Side-chain requirements of a nanobody directed at a HAD hydrolase

A glutamine on a surface helix is the most distinctive residue of the site examined here, lying between a largely nonpolar patch and an aspartate. The target is a HAD hydrolase (family IA, variant 3) from Pseudoramibacter alactolyticus, possibly one domain of it, and the binder is a 125-residue nanobody. Nothing here comes from an assay: all structures and effects on binding are model predictions.

Target sequence: MCTKRRFGRIFSPYYEALGHLPLKPGAAEILSFLKQRNVKIALATSTRAALAQRELADAGIDGYFDIVVGGDMIARSKPAPDIFLSAAKAVQLPPSGCYIIEDSYNGIRAAASANARPIMVPDQVAPDGEMENLAEQILPNLFETRAYLEKQI

Starting binder sequence: QVQLVETGGGLVQAGGSLRLSCAASGRTTRFPTMAWFRQAPGTEREFVALIGYDGDTKYADSVKGRFVISRDNDKNMAYLQMNSLKSEDTAIYYCGATKIPIGPSLLYAENYAYWGQGTQVTVSS

Predicted complex (target, then binder):
Amino acid sequence: MCTKRRFGRIFSPYYEALGHLPLKPGAAEILSFLKQRNVKIALATSTRAALAQRELADAGIDGYFDIVVGGDMIARSKPAPDIFLSAAKAVQLPPSGCYIIEDSYNGIRAAASANARPIMVPDQVAPDGEMENLAEQILPNLFETRAYLEKQI
Amino acid sequence: QVQLVETGGGLVQAGGSLRLSCAASGRTTRFPTMAWFRQAPGTEREFVALIGYDGDTKYADSVKGRFVISRDNDKNMAYLQMNSLKSEDTAIYYCGATKIPIGPSLLYAENYAYWGQGTQVTVSS
Repeated sequence: MCTKRRFGRIFSPYYEALGHLPLKPGAAEILSFLKQRNVKIALATSTRAALAQRELADAGIDGYFDIVVGGDMIARSKPAPDIFLSAAKAVQLPPSGCYIIEDSYNGIRAAASANARPIMVPDQVAPDGEMENLAEQILPNLFETRAYLEKQI
Repeated sequence: QVQLVETGGGLVQAGGSLRLSCAASGRTTRFPTMAWFRQAPGTEREFVALIGYDGDTKYADSVKGRFVISRDNDKNMAYLQMNSLKSEDTAIYYCGATKIPIGPSLLYAENYAYWGQGTQVTVSS
């Protein structure tokens, strides 16, 4: 029996909730949706994996994440693809089967370099022509990102 | 709330066997890596064995060939079969769990975010 799975990622800057900071709008909804569909969810963060895992647990959202990969586990940081290749390997999926949700230029560059499926959700910096070429989608928020993924999965 | 509960400790004579169990419950129970560590009085927690979700294992040199770690993913359980026990195996045994994938860093207790209360194993000579 085979079931198709899609790999969704929500990255550290949106989930730096230390119990006293709010989550980004739509974060809980997209994580819940992905979990309900049995999509594997990894956190890929530039910080140490042990710290990131503790922060997720302190925020009470660790249950959504199957895998935590930190910057201490890779040789090269973004825009190199290393962290996303490590996360895809850890969930035993090819990068081409993984969506990567990012708000940064270097994050989208890393995702494209990994041959993954980048979705840009801009926060502080408007997308440019490079981002339009590299991202599979540029979506305004996590609610629209969830709506898009509902159609793909 | 995440809870790991160890059972199966006790007193056993040298050369004997024990089987430890660790039950995971709470908001998250599907861990990529689970492990056993142990701590004797006056020492730091020492790595014993770890197991990945797909069954990959690693053992401390001191227990290789004598201890067998296993897990039942459907029951959210990890087990440690301890054979040919020696007096130096006397310790409190702790179950640990982490979201970090199997790798060299997992020999170190700092990478496990979830811990049980421990179960005492005493090996008499």

Numbering is sequential along each chain and follows no antibody scheme. The binder initially engages the glutamine, Gln53, through CDR3, whose Lys99 also pairs backbone to backbone with the target's strand residue Val68. Beside it, the binder's Pro101 rests on the target's Ile67, Val69, Met73 and Ala90. Each mutant is built on, and compared with, the best design so far, called the baseline. Substitutions are always in the binder, and the residues they contact are the target's.

1. Ile100 to Leu alters a CDR3 residue lying against the target's Ala49 and Met73. The substitution is predicted to be neutral for binding, and the baseline stands. Leucine keeps Ala49 and exchanges Met73 for Gln53, so similar nonpolar bulk probably serves about equally well.

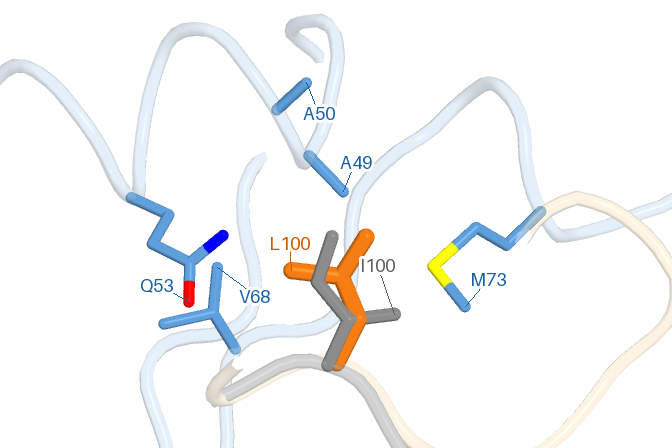
Ile100 to Leu, with the old side chain gray, the new one orange, and the target's Ala49, Gln53 and Met73 blue. These views use one predicted model apiece and draw its polar contacts as dashes; the text counts only contacts that most of the models share.

2. Arg27 to Glu in CDR1 accompanies Asp54 to Glu in CDR2; the original residues form a salt bridge to the target's Asp62 and a hydrogen bond to Gln92, respectively. With both introduced, the target is expected to find the binder a looser partner. Glu54 preserves its bond, whereas Glu27 brings negative charge close to Asp62. Repulsion is the likelier cause, although neither substitution is isolated.

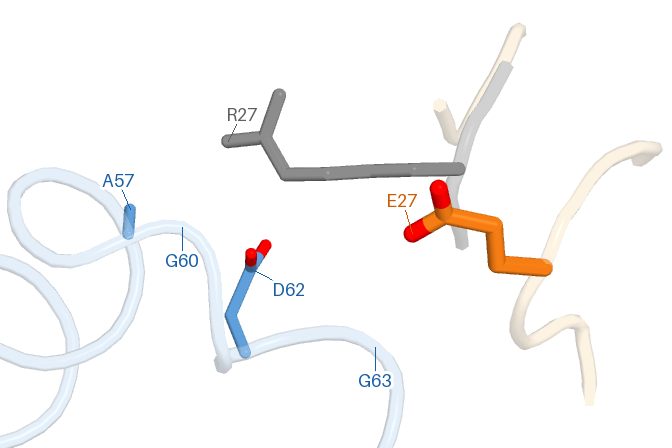
Arg27 to Glu near the target's Ala57, Asp62 and Gly63.

3. Arg27 to Lys changes the partner of the target's Asp62 while conserving its charge. Predicted binding suffers, and arginine stays. Lysine makes no lasting contact, which suggests that the bridge in this baseline needs arginine's reach or its broad guanidinium group.

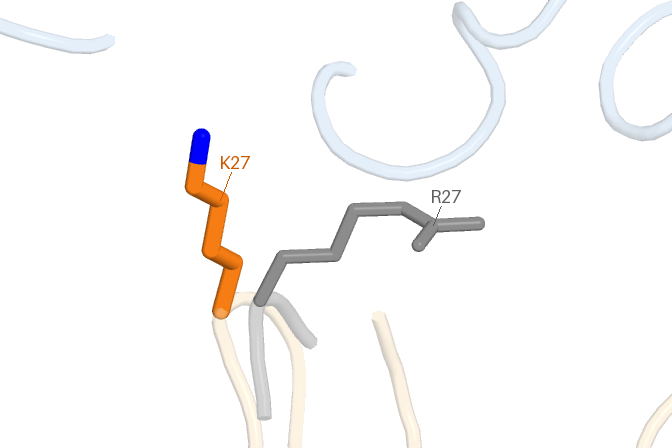
Arg27 to Lys, with the old binder laid onto the new pose and no target residue near enough to draw.

4. Arg27 to Phe replaces the same bridging residue, and Thr98 to Asp replaces a CDR3 residue hydrogen-bonded to the target's Gln53. In the model, the pair hurts binding severely. No reliable binding arrangement emerges, so contacts cannot apportion the blame, although phenylalanine certainly cannot form a salt bridge.

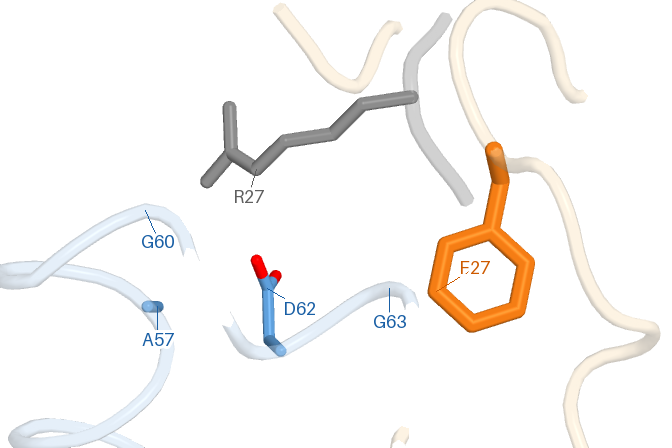
Arg27 to Phe near the target's Ala57, Asp62 and Gly63, with the mutant laid onto the baseline's pose.

5. Asp54 to Phe, at the bond to the target's Gln92, is combined with Lys99 to Tyr. Lys99 lies along Gln53 and Val68, and its side chain hydrogen-bonds to the backbone of Asp62 and Phe65. The mutant behaves computationally as a badly compromised binder. It cannot be placed with confidence; a rigid ring may be unable to follow lysine's path, but the effect of Phe54 is inseparable.

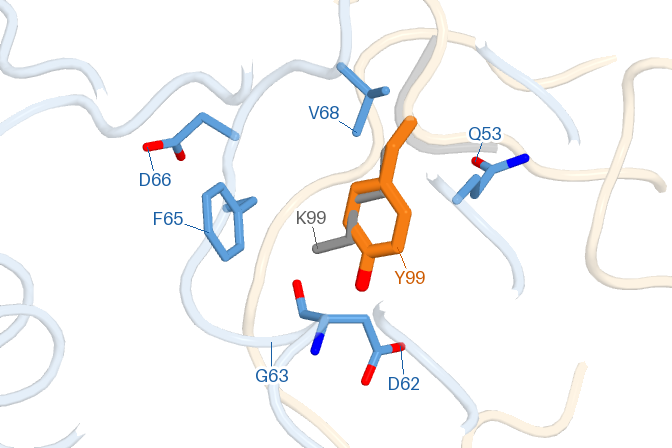
Lys99 to Tyr among the target's Gln53, Asp62, Phe65 and Val68.

6. Arg27 to Leu and Tyr114 to Lys change residues bonded to the target's Asp62, while Ala113 to Phe enlarges a CDR3 residue touching Gln53. The predicted effect is destabilizing for binding. Phe113 reaches both Gln53 and Asp62, and the binder gains contacts with Gly63 and Asp66, but Leu27 and Lys114 hold nothing steadily. The lost polar bonds probably outweigh these gains.

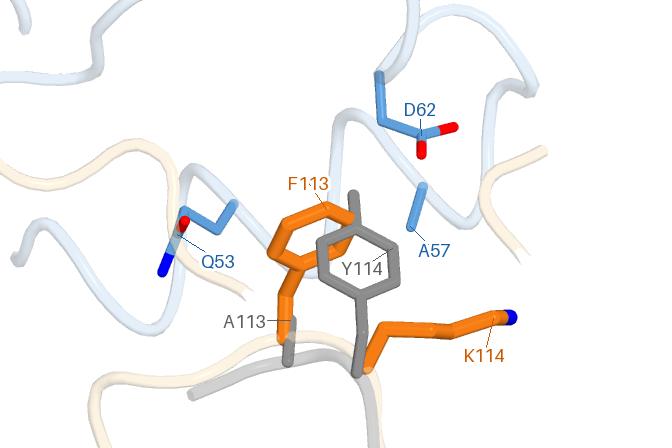
Ala113 to Phe and Tyr114 to Lys beside the target's Gln53, Ala57 and Asp62.

7. Ala113 to Leu lengthens the small side chain resting on the target's Gln53. Given this substitution, the target is expected to find the binder a tighter partner, and the mutant becomes the baseline. Leucine covers Gln53 and extends to the target's Arg54. Both polar residues have hydrocarbon stems, and burying these plausibly supplies the gain.

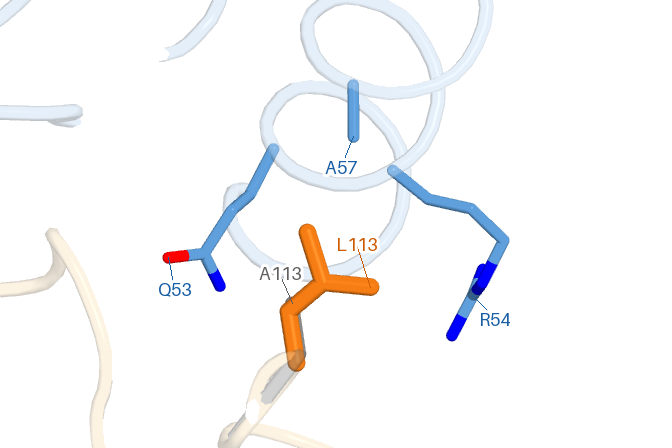
Ala113 to Leu beside the target's Gln53, Arg54 and Ala57.

8. Arg27 to Lys, Asp54 to Trp and Leu113 to Met alter the contacts with the target's Asp62, its Gln92, and its Gln53 and Arg54, respectively. Modelled binding suffers heavily. Met113 retains leucine's partners, but Lys27 is disengaged, Trp54 only leans on Gln92, and the binder's Lys99 stops packing against Gln53. Lys27 alone cost less, so the other substitutions probably add to the damage.

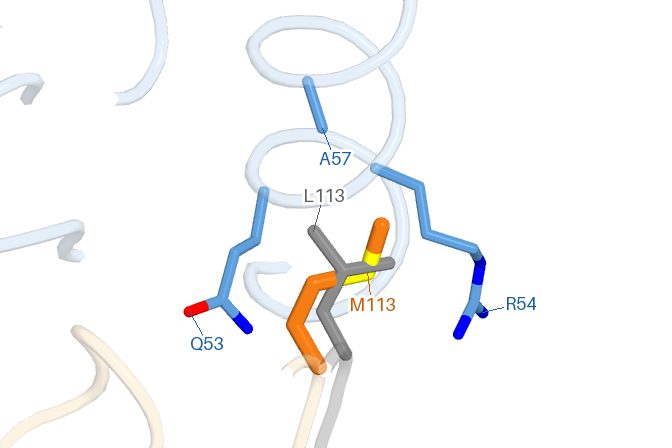
Leu113 to Met beside the target's Gln53, Arg54 and Ala57.

9. Asp54 to Gly and Thr98 to Gln replace the hydrogen-bond partners of the target's Gln92 and Gln53, and Leu113 to Ile reshapes the residue over Gln53 and Arg54. Evaluated in the model, the combination greatly hurts binding. The complex has no dependable geometry, leaving the responsible substitution unknown.

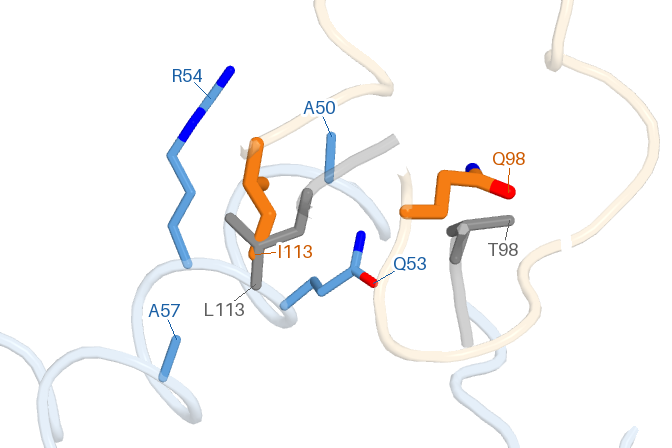
Leu113 to Ile and Thr98 to Gln around the target's Ala50, Gln53 and Arg54.

10. Pro32 to Leu changes a CDR1 residue lying on the target's Ile67; Asp54 to Ile and Tyr114 to Glu change residues bonded to Gln92 and Asp62. The mutant is predicted to be a much poorer binder. Leu32 leaves Ile67, Ile54 only grazes Gln92, and Glu114 sets like charge beside Asp62. The binder's Arg27 bridge and Lys99 packing also lapse, and new CDR1 contacts, including a salt bridge from Arg30 to the target's Asp66, apparently fail to compensate.

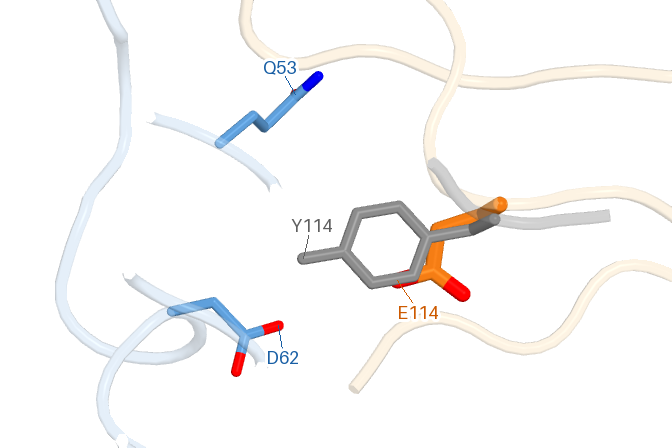
Tyr114 to Glu near the target's Gln53 and Asp62.

11. Leu113 to Lys puts a charge on the residue covering the target's Gln53 and Arg54. The computed effect is strongly destabilizing for binding, so leucine remains. No trustworthy complex is obtained. A reasonable inference is that lysine is repelled by Arg54 and makes a poorer nonpolar cover.

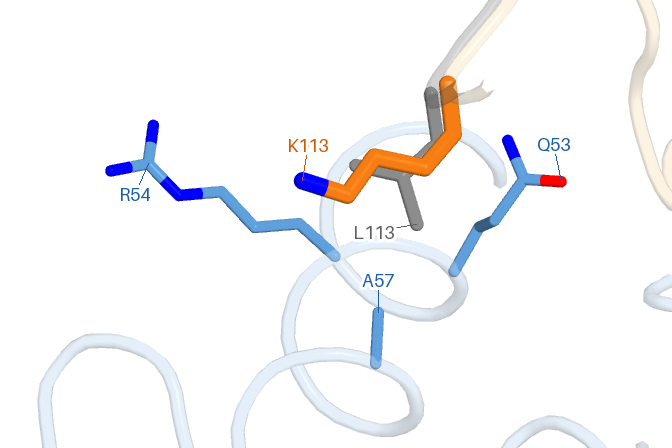
Leu113 to Lys beside the target's Gln53, Arg54 and Ala57.

12. Arg30 to Ser in CDR1 joins Gly103 to Phe and Tyr108 to Arg in CDR3, all at positions without a stable target contact. The target is expected to find this mutant a tighter partner, and all three substitutions enter the baseline. Phe103 settles against the target's Asp72 and Met73, while Ser30 and Arg108 stay unengaged. The ring is a plausible but unproven source of the gain, which comes although the binder's Asp54 loses its bond to Gln92 and Lys99 its bond to the Asp62 backbone.

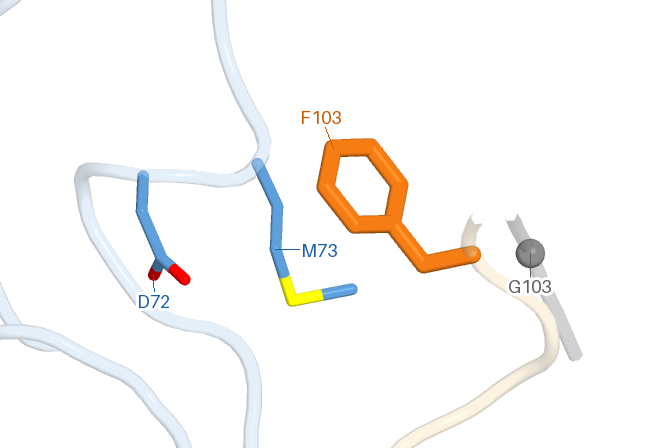
Gly103 to Phe beside the target's Asp72 and Met73.

13. Thr98 to Val exchanges a hydroxyl for a methyl in the residue hydrogen-bonded to the target's Gln53. Predicted binding suffers greatly, and threonine stays. The model finds no convincing placement. Because the two side chains are nearly identical in shape, the hydroxyl is probably what matters.

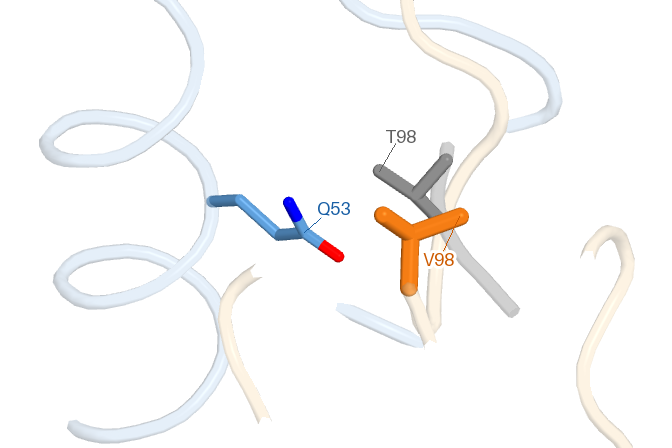
Thr98 to Val beside the target's Gln53.

14. Thr98 to Val, at the bond to the target's Gln53, is now joined by Asn111 to Leu and Leu113 to Met. Asn111 brushes Ala50 and Gln53, and Leu113 covers Gln53 and Arg54. The set is calculated to hurt binding. The binder shifts: Val98 packs against Gln53, Leu111 bonds to it through its backbone and touches Met73, and Met113 extends to Ala57. Lys99 takes over the Asp62 salt bridge as Arg27 lets go, and Pro32 leaves Ile67. This rearrangement may partly offset the missing hydroxyl.

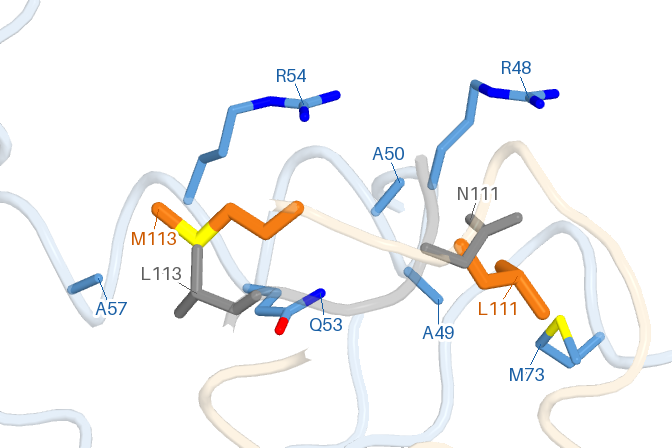
Leu113 to Met and Asn111 to Leu near the target's Ala50, Gln53, Arg54, Ala57 and Met73.

15. Ile102 to Trp and Tyr112 to Trp enlarge CDR3 residues that have no persistent target contact. In the model the mutant behaves as an improved binder, and it becomes the baseline. Neither tryptophan engages the target, although the binder's Asn111 now rests on Ala50. The contacts scarcely explain the result; the rings may help shape the loop.

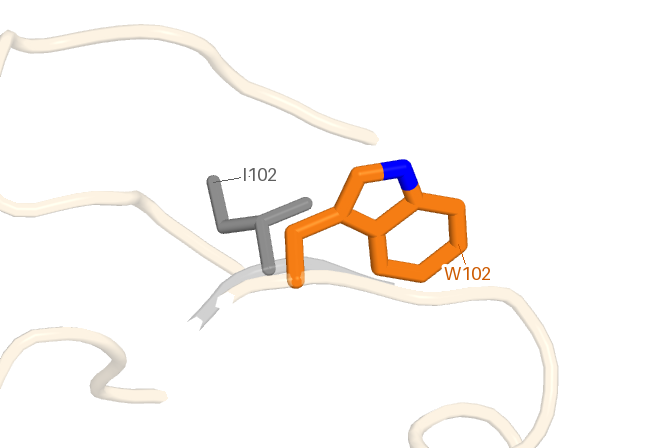
Ile102 to Trp, with no target residue near enough to draw.

16. Phe103 to Ile changes a residue now lying on the target's Ala49, Asp72 and Met73. Asn111 to Ser and Tyr114 to Trp alter the contact with Ala50 and the bond to Asp62. Together they are predicted to be strongly destabilizing for binding. Ile103 retains only Met73, Ser111 hardly reaches the helix, and Trp114 packs against Gln53 and Asp62 without the hydrogen bond. The binder's Ile100 also leaves Met73. Despite new contacts with Gly63 and the target's Arg54, these losses probably dominate.

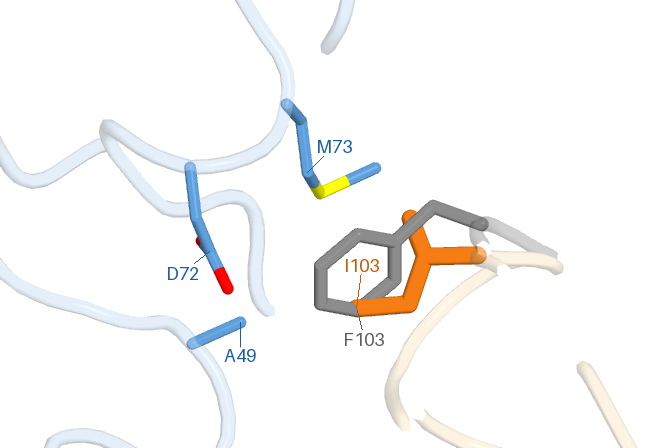
Phe103 to Ile beside the target's Ala49, Asp72 and Met73.

17. Asn111 to Met makes the residue resting on the target's Ala50 nonpolar. The target is expected to find the binder an essentially unchanged partner, so asparagine stays. Methionine keeps Ala50, while the binder's Thr28 loses its contact with Gly63. The amide seems dispensable here.

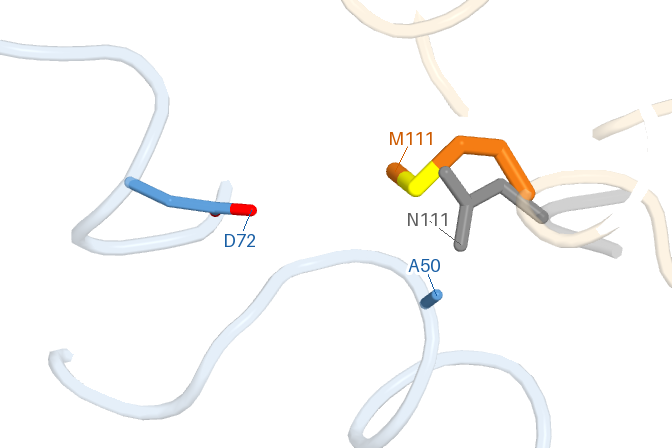
Asn111 to Met near the target's Ala50 and Asp72.

The best design is mutant 15, which carries Arg30 to Ser, Ile102 to Trp, Gly103 to Phe, Tyr108 to Arg, Tyr112 to Trp and Ala113 to Leu. It is predicted to bind far better than the starting binder, with a confidently modelled interface.

Final binder sequence: QVQLVETGGGLVQAGGSLRLSCAASGRTTSFPTMAWFRQAPGTEREFVALIGYDGDTKYADSVKGRFVISRDNDKNMAYLQMNSLKSEDTAIYYCGATKIPWFPSLLRAENWLYWGQGTQVTVSS

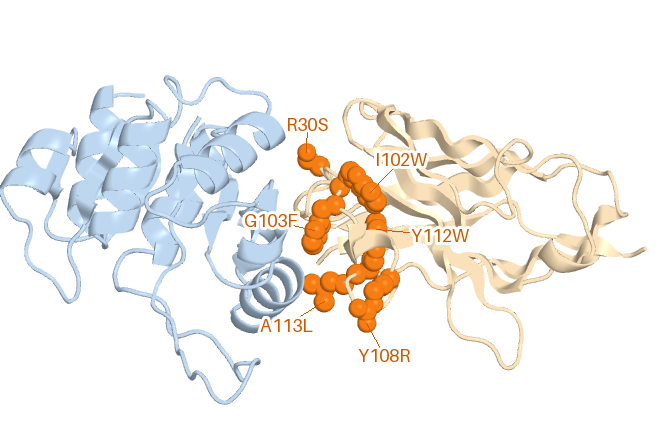
The final complex, with the target pale blue, the binder pale orange, and side chains that differ from the start as orange spheres.

The predictions favor a binder that surrounds the target's Gln53 with CDR3, offering the hydroxyl of Thr98, Lys99 paired with the Val68 strand, and leucine at 113 extending to Arg54. The patch around the target's Ile67 and Met73 suits nonpolar residues: Pro32, Pro101, isoleucine or leucine at 100, and probably phenylalanine at 103. The target's Asp62 appears to suit the hydroxyl of Tyr114, and arginine is preferred over lysine at binder position 27, although its salt bridge does not persist in the final model. Position 111 accepts asparagine or methionine, and tryptophans at 102 and 112 are favored as a pair. The predictions argue against valine at 98, lysine beside the target's Arg54 and, less directly, acidic side chains near Asp62.